Researcher: The target is a bacterial SRPBCC domain-containing protein.

Target sequence: MTNETETPKRSTFTFERTYTASLDEVWELWTTKDGIESWWGPEGFSVKVHEVAARPEGLVRYDMIATAPEQIAFMKRAGMPLSSPAQWTFTELTPQRRLAYRHAVDFIPGVTPYTVSTVVEFHPQGKDVRMTVTSDAMHSEEWTQRASAGMQSQLGKLTKRFQR

Starting nanobody: QVQLVESGGGLVQAGGSLRLSCAASGITILRNIMGWYRQAPGKERELVAGILNLLLKDYYADSVKGRFTISRDNAKNTVYLQMNSLKPEDTAVYYCAAHSSGKSGKSYWGQGTQVTVSS

Co-folded model of the target and the binder:
Amino acid sequence: MTNETETPKRSTFTFERTYTASLDEVWELWTTKDGIESWWGPEGFSVKVHEVAARPEGLVRYDMIATAPEQIAFMKRAGMPLSSPAQWTFTELTPQRRLAYRHAVDFIPGVTPYTVSTVVEFHPQGKDVRMTVTSDAMHSEEWTQRASAGMQSQLGKLTKRFQR
Amino acid sequence: QVQLVESGGGLVQAGGSLRLSCAASGITILRNIMGWYRQAPGKERELVAGILNLLLKDYYADSVKGRFTISRDNAKNTVYLQMNSLKPEDTAVYYCAAHSSGKSGKSYWGQGTQVTVSS
């Protein structure tokens, strides 16, 4: 029995991309260690995955690691860590059709922690897969623009991977 | 070509406020770490505040926490530094910088704007 607090309704934002790839290939990018490490993280970052449990309530646990020299130099000047832990929790998985996950926003001073949900859907189209990614907006327009830009940036890695 | 143009500096009495602007062209501020730096006469340039892309927290130097606020307007491609409760030791040339997220990318700097806080 899941005893979760009901998440407040928020607006959402959606990205849509079409890849020349099999459903298996695209599914594994979200559900395996090697898959997630190959593309997750916006430009300037990579990830090291420690745990992936691809099932409802299963955890994806990883480190977000800075890789861009000019940003690393900035972070060192600011006394910021170059590697930070992060995670999400799967909430739905229907193999090769749909997955969903949630993650906590608990790192913003002055903002009461809350949860963001993301849904990913996969639609086969011949030898292509049309993928949609829909995420909750965050508590403000500024932070929603940051999240949207981050997802757009890492989806750009998938575009390069599939040569589109 | 990339340009960062600071404005909003000037002479102000201690306790007063100023708002600096950094208008960017040739880059998108949302995709870069944007920083405000300052350099007082005879001192090294120091990082004052930074606004990071993504879900990373913003940075403030201890000397300005609670008094300065960095923000941005993505539609205008402009970064701001709101400076409140100004002190004579805040007197410096303030520089805007953009730090690239690319592995082969560069940092870009504005020409600076003078802030002078009189007692």
């Amino acid at each position: 029995m899941t005893n979760e607090t009901e998440t407040p309704k928020r607006s959402t934002f959606t990205f849509e991309r079409t890849y020349t790839a099999s459903l298996d290939e695209v599914w594994e990018l979200w559900t395996t260690k090697d898959g997630i490490e190959s593309w997750w993280g916006p430009e300037g970052f990579s990830v090291k995955v420690h745990e992936v449990a691809a099932r409802p309530e299963g955890l994806v646990r990883y480190d977000m690691i800075a890789t861009a020299p000019e940003q690393i130099a900035f972070m060192k000047r600011a006394g910021m860590p170059l590697s930070s832990p992060a995670q999400w929790t799967f909430t739905e998985l229907t193999p090769q059709r749909r997955l969903a996950y949630r993650h906590a926003v608990d790192f913003i001073p002055g903002v009461t922690p809350y949860t963001v949900s993301t849904v990913v859907e996969f639609h086969p189209q011949g030898k292509d897969v049309r993928m949609t990614v829909t995420s909750d907006a965050m508590h403000s327009e500024e932070w929603t623009q940051r999240a949207s830009a981050g997802m757009q940036s890492q989806l750009g890695k998938l575009t390069k991977r599939f040569q589109r | 070509q990339v340009q960062l143009v600071e404005s909003g500096g000037g002479l102000v009495q201690a306790g007063g406020s100023l708002r600096l602007s950094c208008a960017a062209s040739g880059i998108t501020i949302l995709r870069n770490i944007m920083g405000w730096y300052r350099q007082a006469p005879g001192k090294e340039r120091e990082l004052v505040a930074g606004i990071l892309n993504l879900l990373l927290k913003d940075y403030y130097a201890d000397s300005v926490k609670g008094r300065f606020t960095i923000s941005r307007d993505n539609a205008k491609n402009t970064v701001y530094l709101q400076m409140n409760s100004l002190k004579p030791e805040d007197t410096a040339v303030y520089y805007c910088a953009a730090h690239s997220s690319g592995k082969s990318g560069k940092s870009y700097w504005g020409q600076g704007t003078q802030v002078t806080v009189s007692s």

Modeller: All structures and binding effects discussed here are predictions, not measurements.

Researcher: Does binding get worse or better with Gly50Asn, in the binder's CDR2?

Modeller: Worse, the predictions say, so the starting design remains our template, the best design so far. Gly50 only grazes target Phe74, whereas asparagine rests against target Met80 and the pose shifts. New contacts form elsewhere, but CDR1 loses contacts with target Gln145, Ala149 and Gln152.

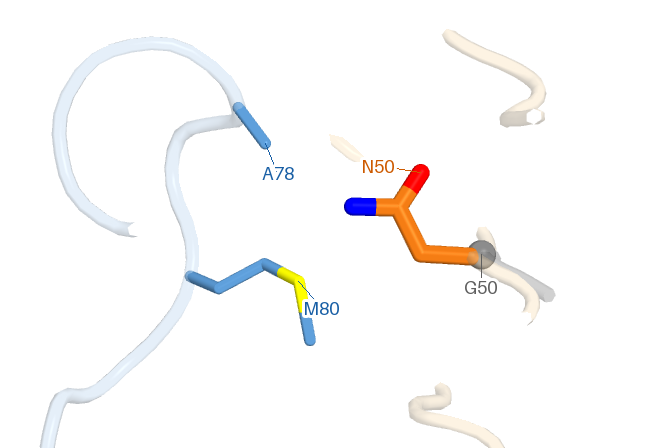
Gly50Asn near target Ala78 and Met80, with the old binder laid onto the new pose, the old side chain gray, the new one orange and target residues blue. Each close-up shows one of several predicted models, with close polar atoms joined by dashes; the text goes by what most predictions agree on, which may be fewer bonds.

Researcher: Is Tyr59Trp in CDR2, together with His99Trp in CDR3, an improvement?

Modeller: No, a large predicted regression. Trp59 keeps tyrosine's packing against target Ala78 and Met80 and adds a hydrogen bond to the Ala78 backbone. Trp99 retains target Phe74 but gives up histidine's contact with Glu70 and backbone hydrogen bond to Gln71. The larger rings may fit poorly, though neither change can be blamed alone.

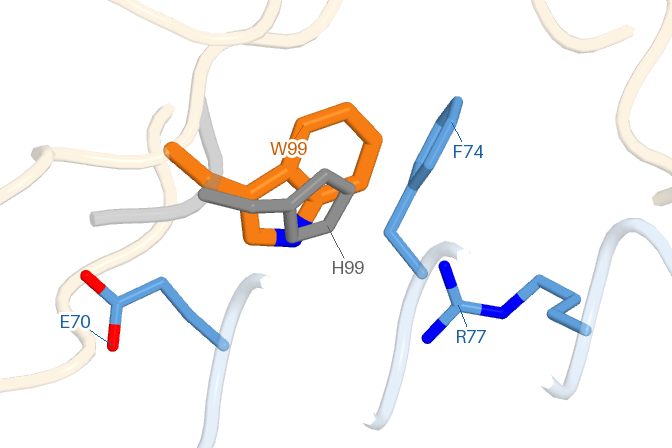
His99Trp with target Glu70, Phe74 and Arg77.

Researcher: Is Gly50Arg, paired with Ser107Gly in CDR3, favourable or unfavourable?

Modeller: Strongly unfavourable in the prediction, which finds no reliable pose. Arginine puts a long, charged chain where glycine sat near target Phe74, and Gly107 lacks the hydroxyl that bonded to target Glu70. Either could contribute.

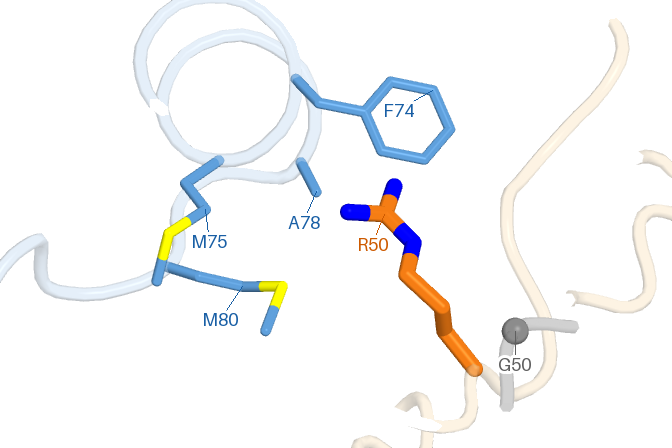
Gly50Arg with target Phe74, Met75, Ala78 and Met80.

Researcher: Would you keep or drop the candidate with Leu55Met in CDR2 and Ser101Thr in CDR3?

Modeller: Keep it; predicted binding improves, and it becomes the template. Leu55 had no stable partner, while the flexible methionine reaches target Phe45. Thr101 preserves serine's backbone hydrogen bond with target Gly44 and hydrogen-bonds to Glu43, which serine only packed against. Binder Arg31 loses its bond to target Gln152. Both new contacts plausibly help, but their effects cannot be separated.

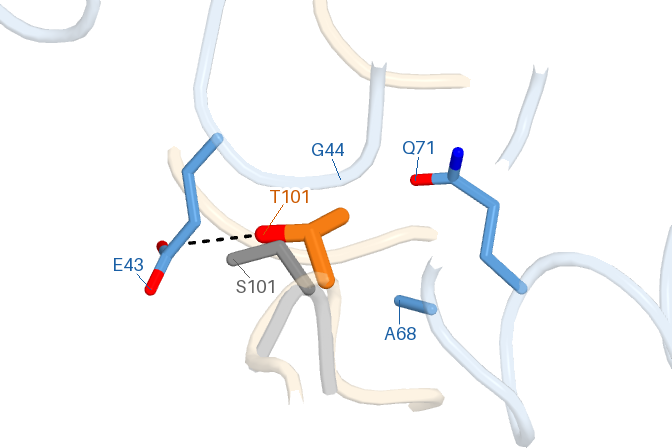
Ser101Thr with target Glu43, Gly44, Ala68 and Gln71.

Researcher: If the His99Val candidate were built, would it beat the template?

Modeller: Probably not; it is predicted to fall far short. Histidine lies against target Phe74, while the shorter, branched valine meets target Glu70 instead. The binder's framework residues Tyr37 and Leu47 also stop packing against target Arg77, suggesting that histidine helps seat the binder along this helix.

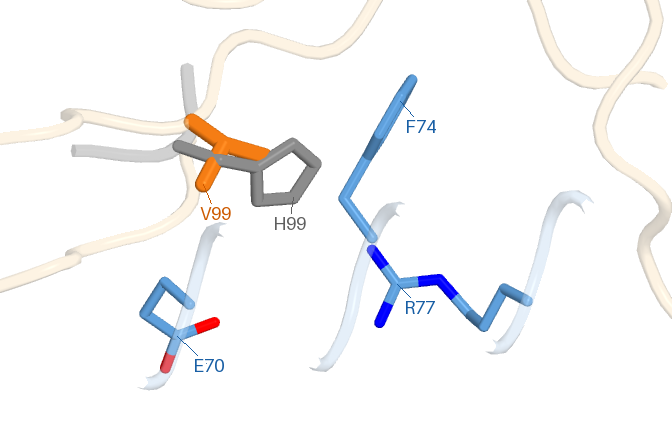
His99Val with target Glu70, Phe74 and Arg77.

Researcher: Would the nanobody bind better or worse after Leu30Arg, in CDR1?

Modeller: Much worse, as modelled. Leucine lies against Gln145 and Ala149 on a target helix, whereas arginine finds no lasting partner. The pose shifts, and framework packing against target Arg77 disappears. This patch seems to prefer a compact hydrophobic side chain to a long, charged one.

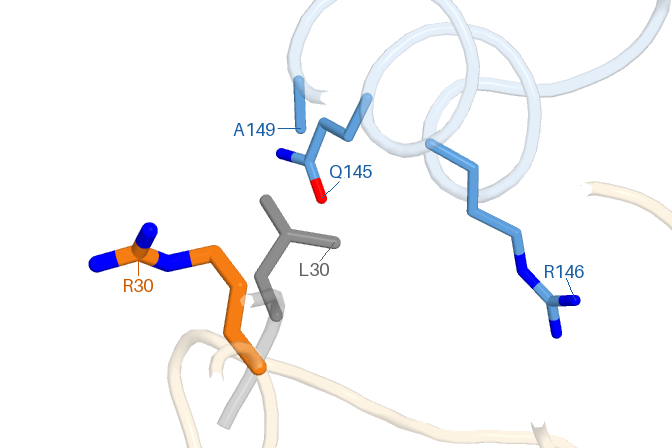
Leu30Arg with target Gln145, Arg146 and Ala149.

Researcher: Does binding get worse or better with Ile33Tyr, also in CDR1?

Modeller: Far worse, by prediction. Isoleucine fits against target Gln71 and Phe74, and with tyrosine no dependable pose emerges. The ring may be too large, but there are no new contacts to check that against.

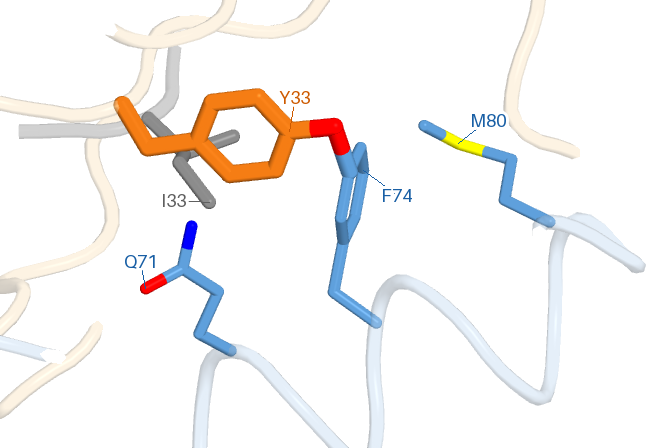
Ile33Tyr with target Gln71, Phe74 and Met80.

Researcher: Does Ile51Asp in CDR2, with Gly105His in CDR3, improve binding?

Modeller: No, it is a predicted regression. Ile51 only brushes target Glu142 and Arg146; aspartate forms a salt bridge with the arginine but sits near the like-charged glutamate. Gly105 skims target Glu70, while histidine contacts Pro69. Binder Arg72 loses its salt bridge to target Glu142. Repulsion may offset the gains, though neither change is isolated.

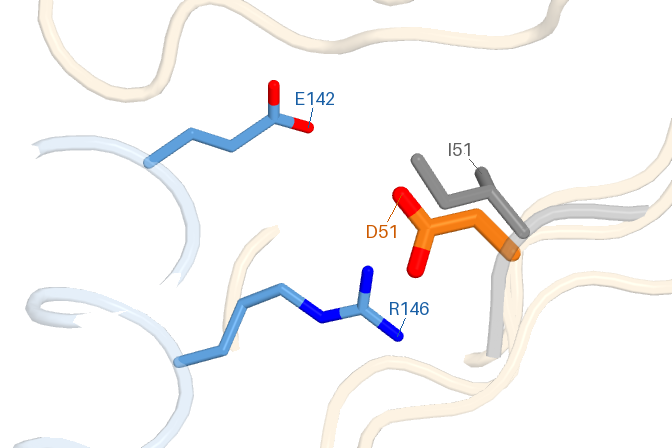
Ile51Asp with target Glu142 and Arg146.

Researcher: Is His99Tyr favourable or unfavourable for binding?

Modeller: Very unfavourable, as computed. Tyrosine keeps histidine's contact with target Phe74 and adds Glu70, yet hydrogen bonds from binder Tyr37 to target Arg77 and from binder Thr101 to target Glu43 vanish. An aromatic ring alone appears insufficient.

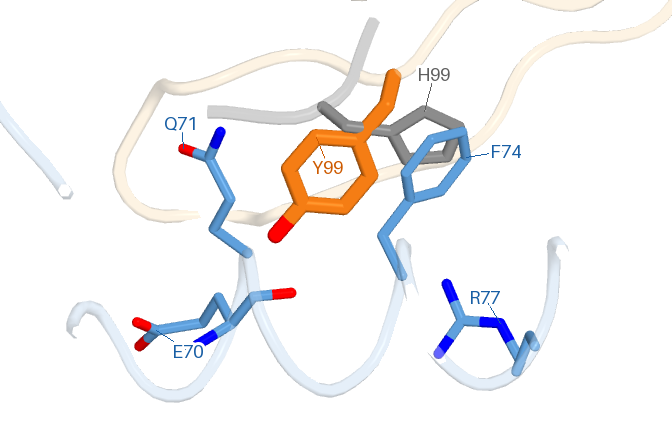
His99Tyr with target Glu70, Gln71, Phe74 and Arg77.

Researcher: Would you keep Gly105Asp or drop it?

Modeller: Drop it; predicted binding suffers. Aspartate presses against target Glu70, which glycine hardly reached. Binder Arg31 regains its bond to target Gln152, but binder Thr101 loses its bond to target Glu43. Since the His105 candidate also falls short, this loop may need glycine's flexibility.

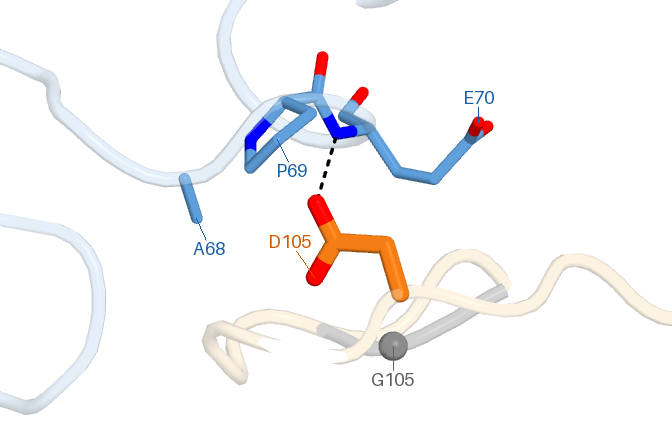
Gly105Asp with target Ala68, Pro69 and Glu70.

Researcher: Would a Gly50Ser candidate beat the template?

Modeller: Probably not; it is expected to fall far short. Serine, like glycine, scarcely meets target Phe74, so the local contacts explain little. Elsewhere, binder Leu47 leaves target Arg77, and binder Thr101 loses its bonds to target Glu43 and Gly44. Together with the asparagine and arginine candidates, this suggests that position 50 tolerates side chains poorly.

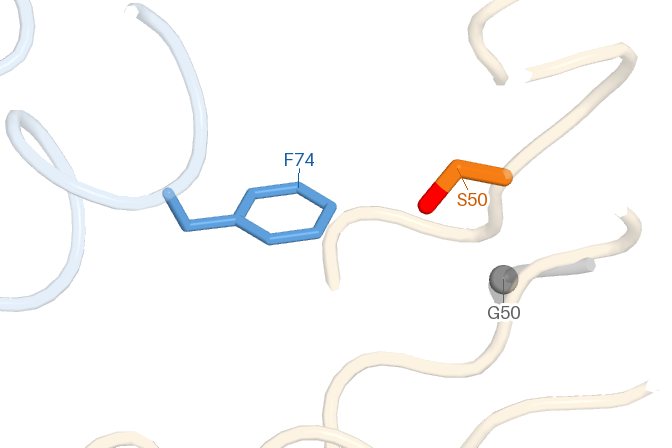
Gly50Ser with target Phe74.

Researcher: Would the nanobody bind better or worse after Asn53Ser, in CDR2?

Modeller: Better, as predicted, and this becomes the template. Asparagine makes only glancing contact with target Arg146, whereas serine settles against it, although binder Leu30 loses target Gln145. The smaller side chain may let the loop fit the helix more closely.

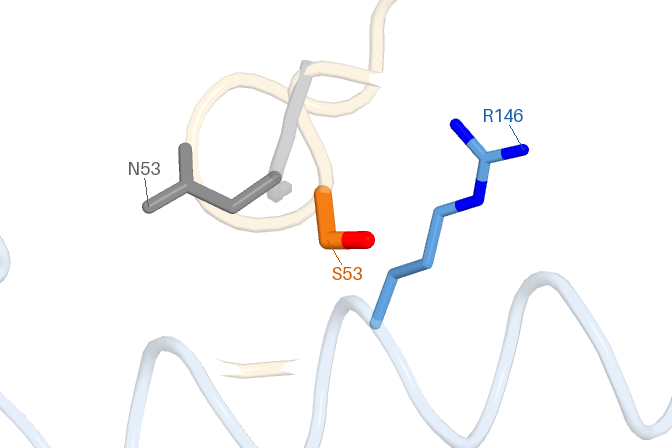
Asn53Ser with target Arg146.

Researcher: Does binding get worse or better with Leu52Tyr and Tyr59Ile, both in CDR2?

Modeller: Far worse, in the prediction. Leu52 nestles against target Phe74 and Met80; tyrosine loses both and shows only a backbone hydrogen bond to target Arg146. Ile59 keeps its predecessor's partners, target Ala78 and Met80, while binder Met55 moves off target Phe45. Lost hydrophobic packing at 52 is a plausible cause, but the pairing leaves that open.

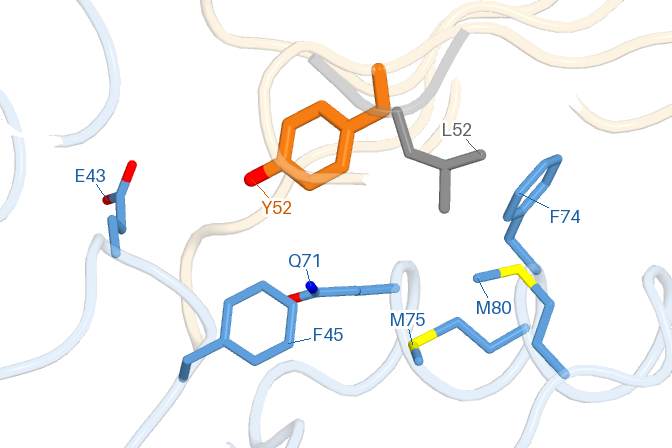
Leu52Tyr with target residues including Phe45, Phe74, Met75 and Met80.

Researcher: Does Ser53Asp represent an improvement?

Modeller: No, a computed regression. Aspartate keeps serine's packing against target Arg146 and adds a salt bridge, so the contacts do not explain the result. Perhaps stripping water from the charge costs more than the bridge returns, or aspartate, like asparagine, is too large here.

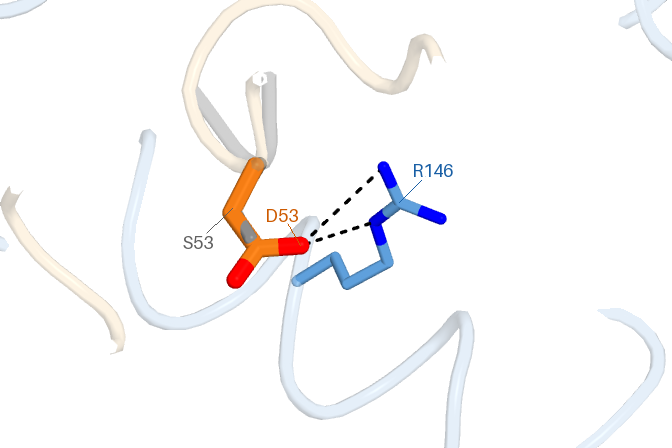
Ser53Asp with target Arg146.

Researcher: Is His99Lys favourable or unfavourable?

Modeller: Strongly unfavourable, as modelled. Lysine still touches target Phe74, but binder Tyr37 and Leu47 let go of target Arg77. Every candidate replacing His99 loses some framework contact with that arginine, so histidine's particular size and shape may keep these neighbours in place.

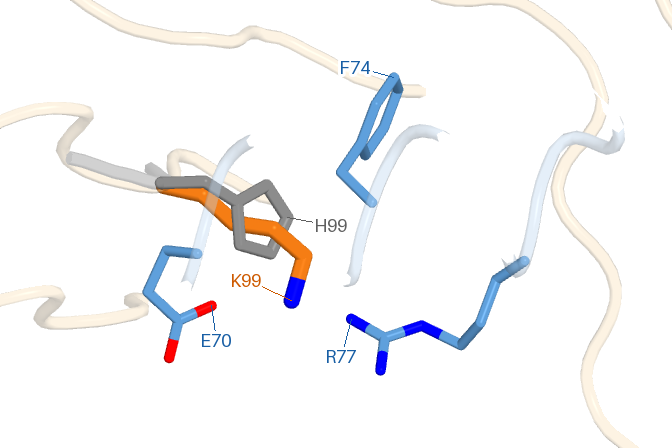
His99Lys with target Glu70, Phe74 and Arg77.

Researcher: Which design is best overall?

Modeller: The one carrying Asn53Ser, Leu55Met and Ser101Thr. It is predicted to bind far better than the start, with a confidently modelled interface.

Its sequence: QVQLVESGGGLVQAGGSLRLSCAASGITILRNIMGWYRQAPGKERELVAGILSLMLKDYYADSVKGRFTISRDNAKNTVYLQMNSLKPEDTAVYYCAAHSTGKSGKSYWGQGTQVTVSS

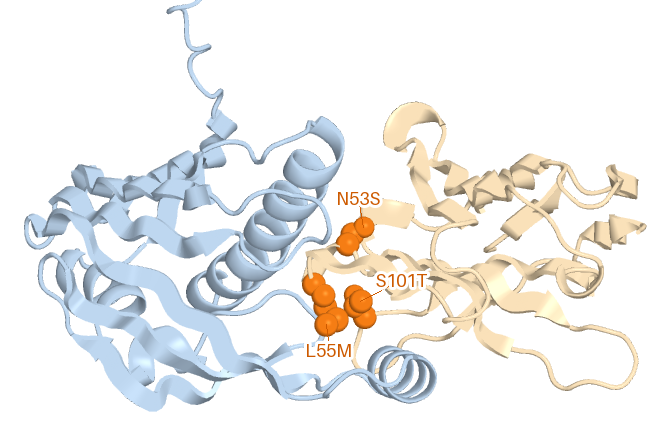
The final complex, with the target pale blue, the binder pale orange and the side chains that differ from the start as orange spheres.

Researcher: What does this target want from a binder?

Modeller: The predictions favour hydrophobic cover over target Phe74, Ala78 and Met80, supplied by binder Ile33, Leu47, Leu52 and Tyr59. Histidine is preferred at binder position 99, with Tyr37 hydrogen-bonding to target Arg77.

Along the target helix around Arg146, they favour a binder with hydrophobic Leu30 and Leu56, a small Ser53, and complementary charges: Asp58 for target Arg146 and Arg72 for target Glu142. At the target stretch from Pro42 to Phe45, they favour nonpolar reach from binder Leu54 and Met55 and hydrogen bonds from Thr101, though the Met55 and Thr101 changes are only assessed together.

In the binder, they argue against replacing Gly50, Gly105 or His99, against arginine at 30 or tyrosine at 33, and, less certainly, against tyrosine at 52. A new salt bridge is no guarantee either: both candidates that add one to target Arg146 are predicted to bind worse than their templates.